Q: What chemical problem does a binder face on the type II toxin-antitoxin system PemK/MazF family toxin from Flammeovirga yaeyamensis?

A: The site mixes nonpolar side chains, exposed backbone groups and charges of both signs. A binder has to cover the greasy parts while giving polar partners to the backbone it shields from water. All structures and binding outcomes here are computed predictions, not measurements.

Q: The target sequence is: MLKKYQMYWVDLTPQNNKKNEMTGKERPCVIFENDLILNANGNTVCYAIPITTKVTGNTILGVQLSKLVTGLPQDSEIVLTQMRVISKDRLRDFIISLPKEKQNELDKKMKFMLDI

The starting 93-residue minibinder is: DDEDEDEEDDDRYADLSPDEVREQVDYIFKDETSPEAVAAKKELLEVIDSGEINPRTLRLMIKAQREHYAGNPTIKAKLDELREKLKAKRAAQ

Folding the sequences together gives this model.
């Protein structure tokens, strides 16, 4: 059962990048969607926010994650502007659920980005 | 031999309950007073409180913590103890 704020490895193979020899390359992503919608019968997609290791220190639309808590190879950043719909079939290994402070930060920054 | 058990032993760690993981975090960081270690402990406890921790994620977190605390013999020894405990627990099942 999927839940909002869960992080997963996701197969985000770029469709337009034919030079990408790493077919099946995984990136960590955060699920950001209402749990009832996520788990509705017949729903094969979810909203996910990619996480990057190219940390910019963006304090407005980025949420910083320490590898000490995530277990990812490097420190990373949730990049809110890259939120997208993905097929649930692309979800791979579960990582963690975001700690509460990061959930609150993500919510606040998402409200700002979407002006709601 | 930094390949470590993560690459060879992806399925060797046993599940720990949230209470068991909390006990380990408390043990590993109980003597640490640096602001950095205190903040790290709090964030780890919040991860535990927010939901599930699967065996693979736990192993990767231990690996990252061991790399970070390589210069702190006390924490590293406790992290090494935890790693060996999980491997032994899995092997007994």
């Amino acid at each position: 059962m999927l839940k909002k704020y869960q992080m997963y490895w996701v197969d985000l193979t770029p469709q337009n990048n034919k030079k990408n020899e790493m077919t099946g390359k995984e990136r960590p992503c955060v699920i950001f969607e209402n749990d009832l919608i996520l788990n509705a019968n017949g729903n094969t997609v979810c909203y996910a926010i990619p996480i990057t290791t190219k940390v910019t220190g963006n304090t407005i639309l980025g949420v910083q994650l320490s590898k000490l808590v995530t277990g990812l190879p490097q420190d990373s950043e949730i990049v809110l502007t890259q939120m997208r719909v993905i097929s649930k079939d692309r979800l791979r290994d579960f990582i963690i659920s975001l700690p509460k402070e990061k959930q609150n930060e993500l919510d606040k920054k998402m409200k700002f980005m979407l002006d709601i | 031999d930094d390949e470590d058990e993560d690459e060879e032993d992806d399925d060797r760690y046993a599940d720990l309950s949230p209470d068991e993981v909390r006990e380990q975090v408390d043990y590993i960081f109980k003597d640490e007073t640096s602001p950095e270690a205190v903040a790290a402990k709090k964030e780890l406890l919040e991860v535990i409180d927010s939901g599930e921790i699967n065996p693979r994620t736990l192993r990767l977190m231990i690996k990252a913590q061991r790399e970070h605390y390589a210069g702190n013999p006390t924490i590293k020894a406790k992290l090494d103890e935890l790693r060996e405990k999980l491997k032994a627990k899995r092997a007994a099942q």

How do they meet?

A: The binder's third and fourth helices, with the loop between them, lie against two target stretches, Lys67 to Gly71 and Asp93 to Glu101. Every substitution is in the binder and is judged against the best design so far, initially this starting one.

Q: What does p.Gln65Ser do?

A: Gln65, in helix 4, rests against target Leu68 and hydrogen-bonds to its backbone. With serine, predicted affinity is much lower, and the model finds no reliable placement for the binder. Serine is probably too short to make either contact.

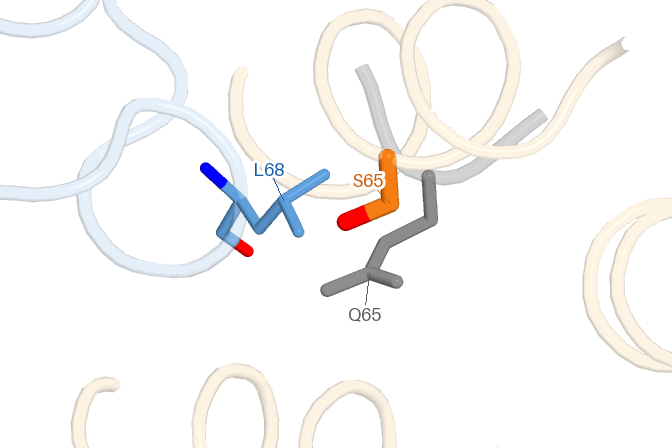
p.Gln65Ser overlaid on the earlier pose beside target Leu68, with the old side chain gray, the new one orange and target residues blue. Here and below, any dashes link polar atoms that lie close in one sampled model; the discussion ignores those that don't recur across predictions.

Q: And p.Ala64Leu, next door?

A: Ala64 touches target Lys67. The predicted effect is strongly negative, with no dependable pose. The helix may approach too closely here to accommodate leucine.

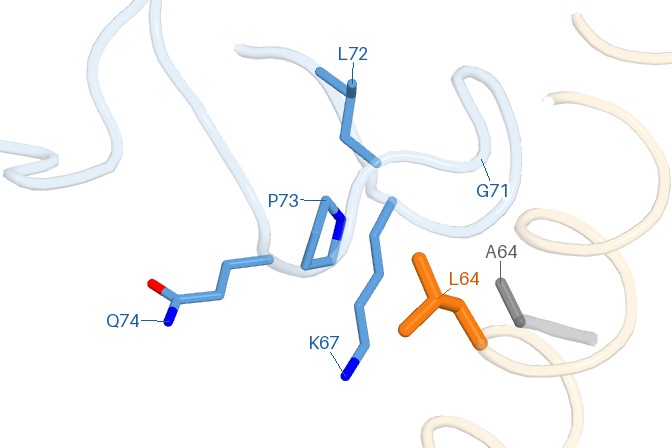
p.Ala64Leu with target Lys67 and Gly71 to Gln74.

Q: What about p.Glu46Arg, p.Arg56Gln and p.Gln65Asn together?

A: Glu46, in helix 3, contacts target Pro99 and bonds to the backbone of target Glu101, close to that residue's negative charge. Arg56, in helix 4, forms a salt bridge with target Asp93, and Gln65 holds target Leu68. The design scores far below the start, and its pose is uncertain. Losing the salt bridge or shortening residue 65 could matter, but the three effects cannot be separated.

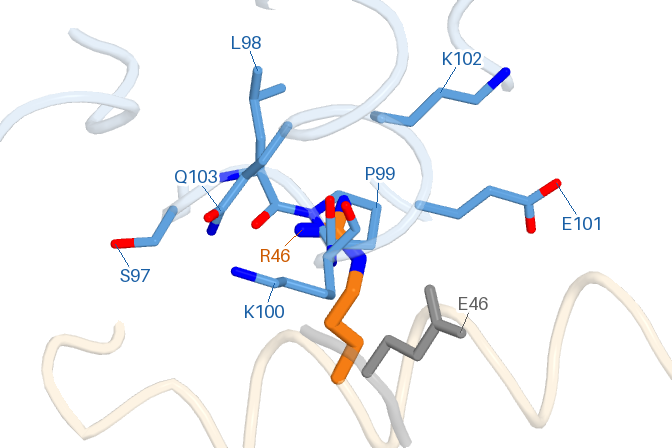
p.Glu46Arg overlaid on the earlier pose, with target Ser97 to Gln103.

Q: How does p.Met61Gln fare?

A: Met61, in helix 4, lies against target Val69. The design is more likely to bind, by the model, and becomes the best design so far. Gln61 hydrogen-bonds to the backbone of Val69, which suggests that an amide of similar length satisfies a polar group that methionine only covers.

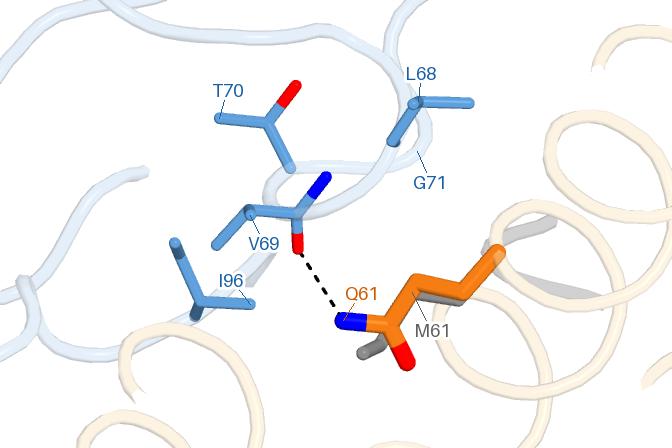
p.Met61Gln with target Leu68 to Gly71 and Ile96.

Q: With Gln61 in place, what comes of p.Thr57Leu?

A: Thr57, in helix 4, touches target Ile95 and bonds to its backbone. The result is a large predicted loss, without a trustworthy pose. Leucine lacks the hydroxyl and adds bulk, and either could disturb the fit against this strand.

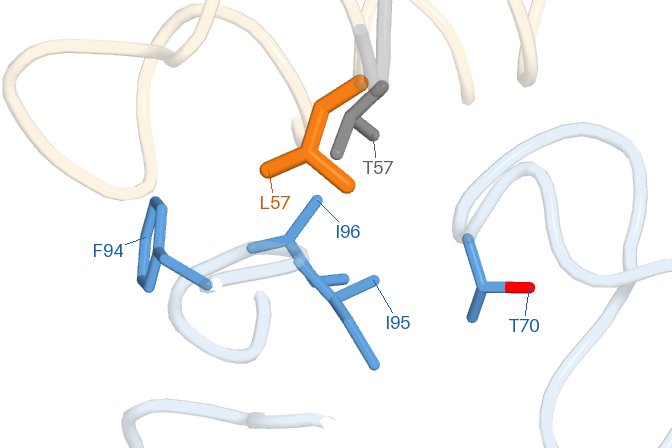
p.Thr57Leu overlaid on the earlier pose, with target Thr70 and Phe94 to Ile96.

Q: And p.Val47Met?

A: Val47, in helix 3, nestles against target Ile96 and Pro99. Predicted affinity is far lower, and the binder has no clear placement. Methionine is also nonpolar, so the likely issue is shape, with a long flexible chain replacing a compact one.

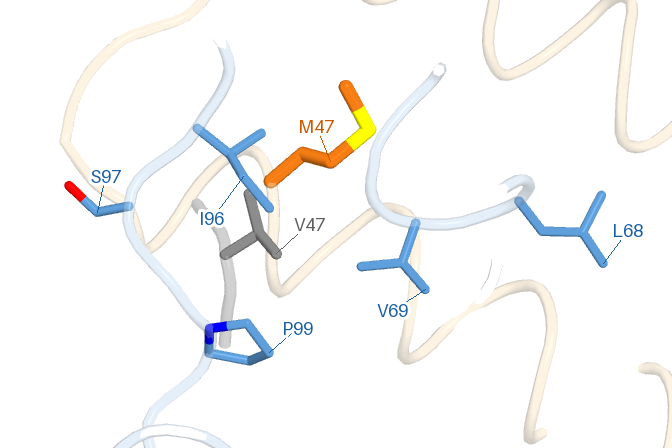
p.Val47Met overlaid on the earlier pose, with target Val69, Ile96 and Pro99.

Q: What happens with p.Glu43Trp, p.Gly51Thr and p.Glu52Lys?

A: Glu43, in helix 3, contacts target Val69. In the loop, Gly51 grazes target Ser97 and Glu52 leans on target Phe94. This design is much less likely to bind, by the model, which cannot place it with confidence. Tryptophan's bulk, the loss of glycine's flexibility and the charge reversal are all possible causes.

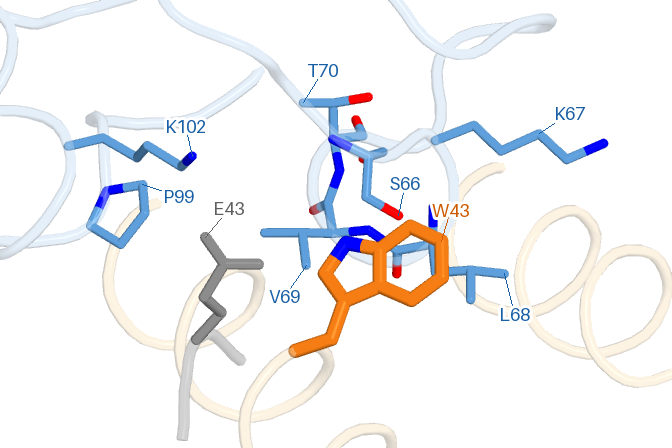
p.Glu43Trp overlaid on the earlier pose, with target Ser66 to Thr70 and Pro99.

Q: What does p.Glu46Pro do?

A: In the best design so far, Glu46 touches target Pro99 and bonds to the backbones of target Lys100 and Glu101, still near the latter's charge. The predicted effect is strongly negative. The pose shifts, and Pro46 keeps only the Pro99 contact. Proline removes the repulsion but gives up both hydrogen bonds and may distort the helix.

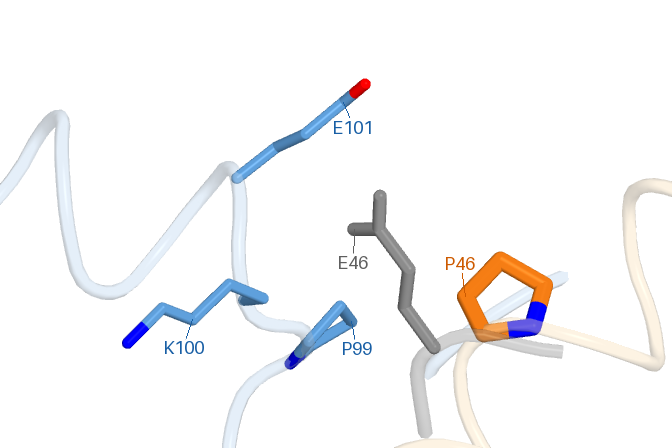
p.Glu46Pro with target Pro99, Lys100 and Glu101.

Q: And p.Glu46Gln?

A: It replaces the same glutamate, with its two backbone bonds and its like-charged neighbor. The predicted gain is large, making this the best design so far. Gln46 keeps both bonds and lies against target Pro99 and Glu101. Binder Ala40 and Tyr69 now touch target Leu68, and binder Ala64 regains target Lys67. The amide probably preserves glutamate's reach and hydrogen bonding while removing the repulsion.

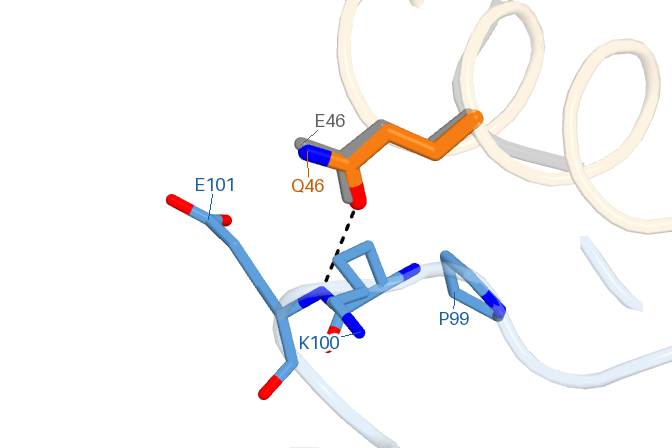
p.Glu46Gln with target Pro99, Lys100 and Glu101.

Q: Carrying Gln46 and Gln61 forward, what about p.Glu43Phe, p.Gln46Thr and p.Arg56Tyr?

A: Glu43 contacts target Val69 and Pro99, near the charge of target Glu101. Gln46 makes its backbone bonds, and Arg56 pairs with target Asp93. The combination scores far below the best design so far, with no settled pose. Tyrosine cannot form the salt bridge and threonine may not reach the backbone, though neither is isolated as the cause.

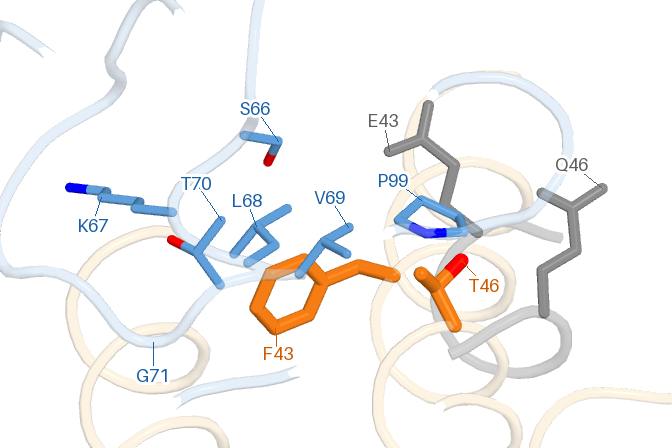
p.Glu43Phe and p.Gln46Thr overlaid on the earlier pose, with target Ser66 to Gly71 and Pro99.

Q: How do p.Ala40Val, p.Glu43Gln and p.Glu52Pro fare?

A: Ala40, in helix 3, touches target Leu68, Glu43 spans target Val69 and Pro99, and Glu52 only brushes target Phe94. Predicted affinity is much lower. Val40 has no lasting contact, Gln43 keeps only Val69, and Pro52 rests on Phe94. Binder Ser50 gains a contact with target Ser97 and binder Gln61 a bond to the Leu68 backbone, but binder Leu44 leaves Val69 and Gln46 loses both backbone bonds. Helix 3 seems to sit less well, even with a repulsive charge removed.

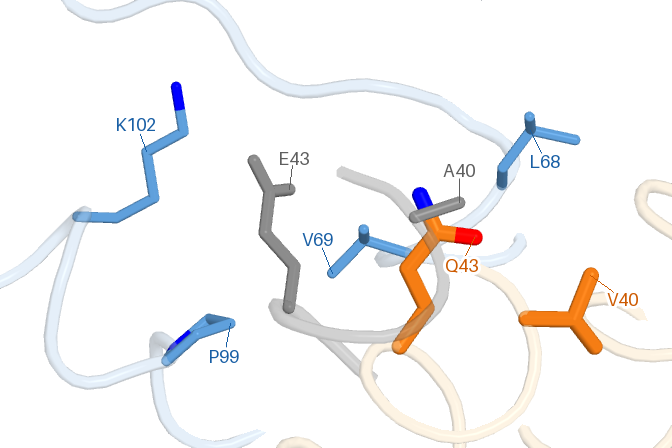
p.Glu43Gln and p.Ala40Val with target Leu68, Val69, Pro99 and Lys102.

Q: What about p.Gln46Val alone?

A: Gln46 lies against target Pro99 and Glu101 and makes the two backbone bonds. Valine brings a large predicted loss and an unreliable pose. Its side chain cannot hydrogen-bond, so, taken with proline, it suggests that removing the charge helps only if those bonds survive.

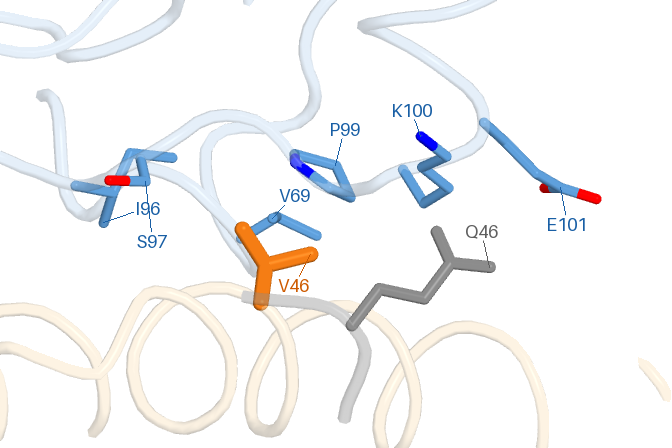
p.Gln46Val overlaid on the earlier pose, with target Pro99 to Glu101.

Q: And p.Leu60Met?

A: Leu60, in helix 4, covers target Gly71. Predicted affinity is essentially unchanged, and leucine stays. Met60 makes the same contact, so this spot apparently accepts either nonpolar shape.

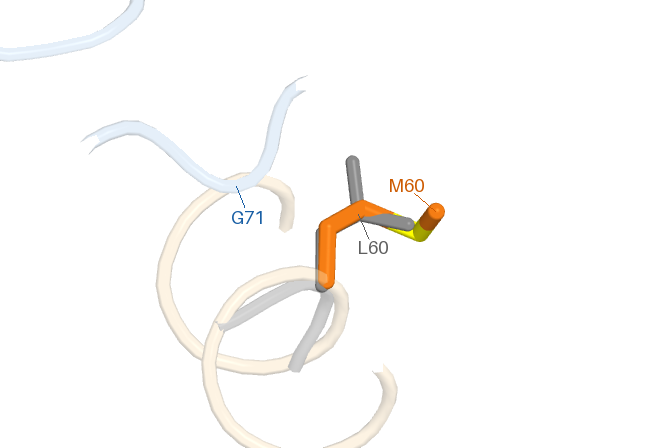
p.Leu60Met with target Gly71.

Q: What comes of p.Ala40Phe, p.Glu52Leu and p.Asn54Leu?

A: Ala40 touches target Leu68 and Glu52 skims target Phe94. Asn54, in the loop, lies against Phe94 and bonds to its backbone. The design is far less likely to bind, by the model, and no convincing pose emerges. The larger nonpolar groups may crowd the interface, but which one matters is unresolved.

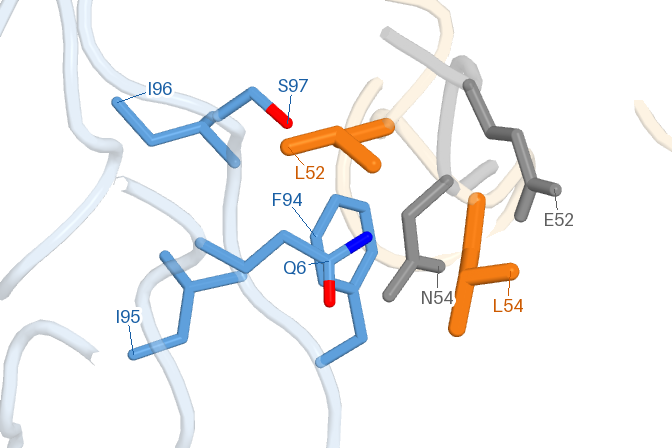
p.Glu52Leu and p.Asn54Leu overlaid on the earlier pose, with target Phe94 to Ser97.

Q: And p.Glu43Ala, p.Leu44Phe and p.Gln46Phe?

A: All three sit in helix 3, where Glu43 and Leu44 contact target Val69 and Gln46 bonds to the backbone beyond target Pro99. The predicted effect is strongly negative, leaving the placement uncertain. Phenylalanine cannot replace the glutamine's bonds, and the other two substitutions may also upset the fit around Val69.

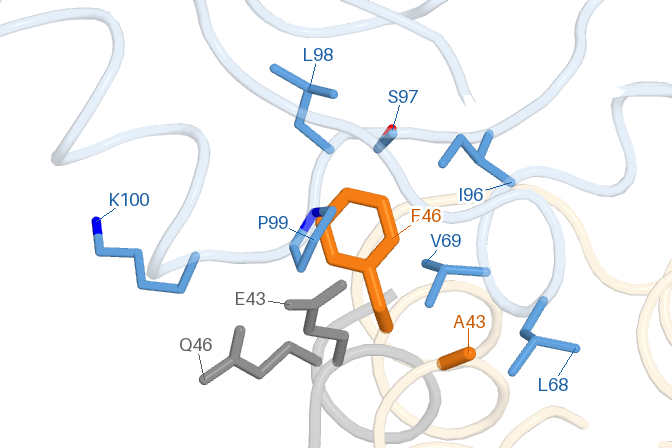
p.Gln46Phe and p.Glu43Ala overlaid on the earlier pose, with target Val69, Pro99 and Lys100.

Q: What do p.Leu44Phe, p.Asn54Phe and p.Ala64Lys do?

A: Leu44 meets target Val69, Asn54 holds target Phe94, and Ala64 touches target Lys67. The design scores well below the best design so far and has no dependable pose. All three side chains grow, and Lys64 would bring a positive charge near Lys67. Crowding at 64 would agree with the leucine result, but it is not isolated here.

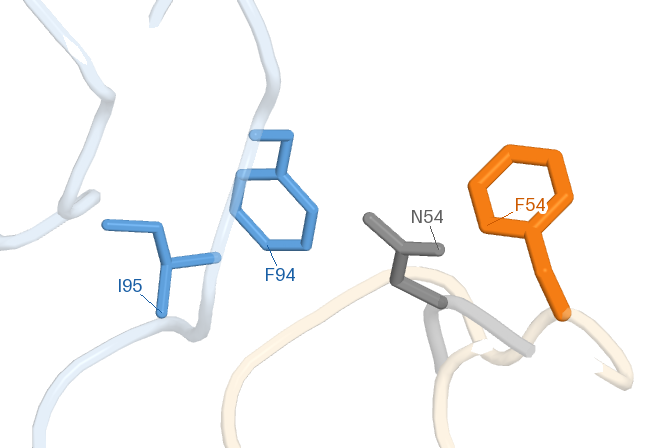
p.Asn54Phe overlaid on the earlier pose, with target Phe94 and Ile95.

Q: How about p.Ala40Thr, p.Ser50Ala and p.Asn54Pro?

A: Ala40 touches target Leu68, Ser50 at the end of helix 3 bonds to the backbone of target Leu98, and Asn54 bonds to that of target Phe94. Predicted affinity is higher, and this becomes the best design so far. Thr40 keeps the Leu68 contact, Ala50 lightly brushes target Ser97, Leu98 and Gln103, and Pro54 rests against target Phe94 and Ile95. The gain comes despite two lost hydrogen bonds. Proline's compact ring may fit the strand and stiffen the loop as leucine or phenylalanine would not, but the credit belongs to the trio.

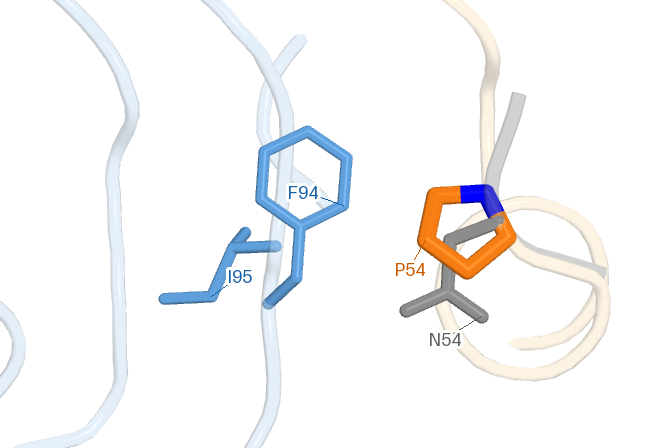
p.Asn54Pro with target Phe94 and Ile95.

Q: Keeping those three, what follows from p.Glu3Asp, p.Gln24Asp and p.Val25Ile?

A: These residues, in helices 1 and 2, make no persistent contact with the target. The predicted effect is neutral, and the substitutions are not kept. The new residues also stay clear of the target, which probably explains the result. Elsewhere, binder Thr57 touches target Ile96, binder Gln61 leans on target Val69, and binder Glu43 comes near the charge of target Glu101.

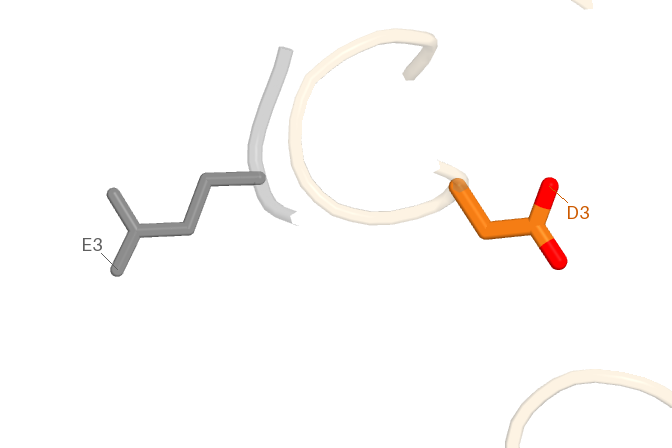
p.Glu3Asp with the old binder overlaid on the new pose and no target residue close enough to draw.

Q: And p.Val47Glu?

A: Val47 still sits against target Ile96 and Pro99. The predicted loss is large, and the model cannot settle on a pose. Glutamate would put a charge on a nonpolar patch and, like methionine, is probably too long for the space.

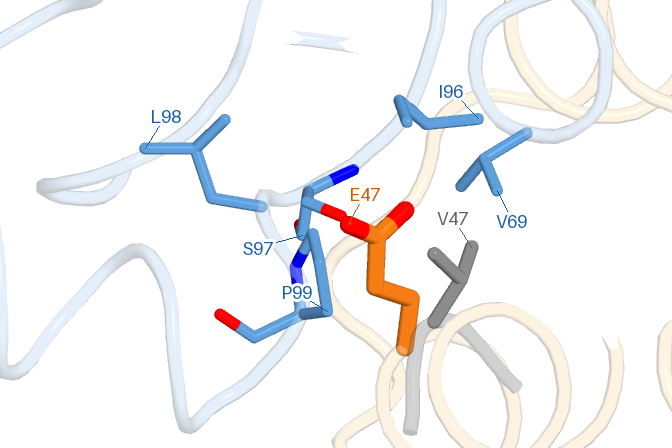
p.Val47Glu overlaid on the earlier pose, with target Val69 and Ile96 to Pro99.

Q: Which design is best overall?

A: The one carrying p.Ala40Thr, p.Glu46Gln, p.Ser50Ala, p.Asn54Pro and p.Met61Gln. Its predicted affinity is far higher than the start's, and its interface is modelled with confidence.

Its sequence is: DDEDEDEEDDDRYADLSPDEVREQVDYIFKDETSPEAVATKKELLQVIDAGEIPPRTLRLQIKAQREHYAGNPTIKAKLDELREKLKAKRAAQ

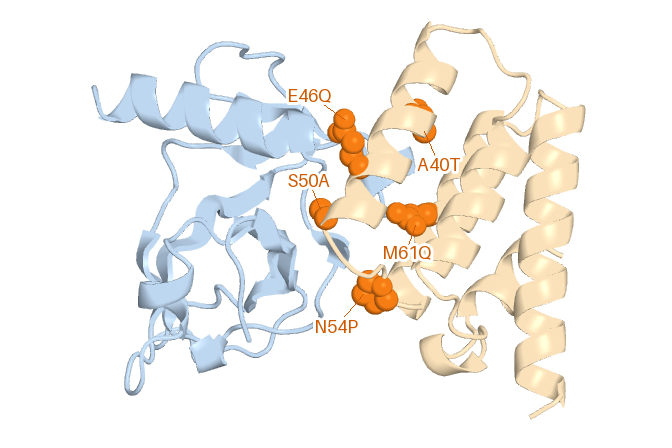
The final complex, with the target pale blue, the binder pale orange and the side chains that differ from the start as orange spheres.

Q: What does this target want from a binder?

A: The predictions favor neutral polar side chains that reach the target's backbone: binder Gln46 to Lys100 and Glu101, Thr57 to Ile95, Gln61 to Val69 and Gln65 to Leu68. They also favor compact nonpolar residues at close contacts, with binder Val47 against target Ile96 and Pro99 and binder Ala64 against target Lys67. Position 60 takes leucine or methionine, and Thr40, Ala50 and Pro54 are supported as a set.

In the best design, binder Glu43 and Leu44 cover target Val69, binder His68 and Tyr69 lie against target Leu68, and binder Arg56 and Lys42 form salt bridges with target Asp93 and Glu101, respectively. None of these is tested alone.

The predictions argue against a negative charge at 46, longer side chains at 47 or 64, and giving up the backbone bonds at 46, 57 or 65. Every combination that introduces an aromatic residue also scores far lower, so matching the target's shape and backbone appears more useful than adding nonpolar bulk.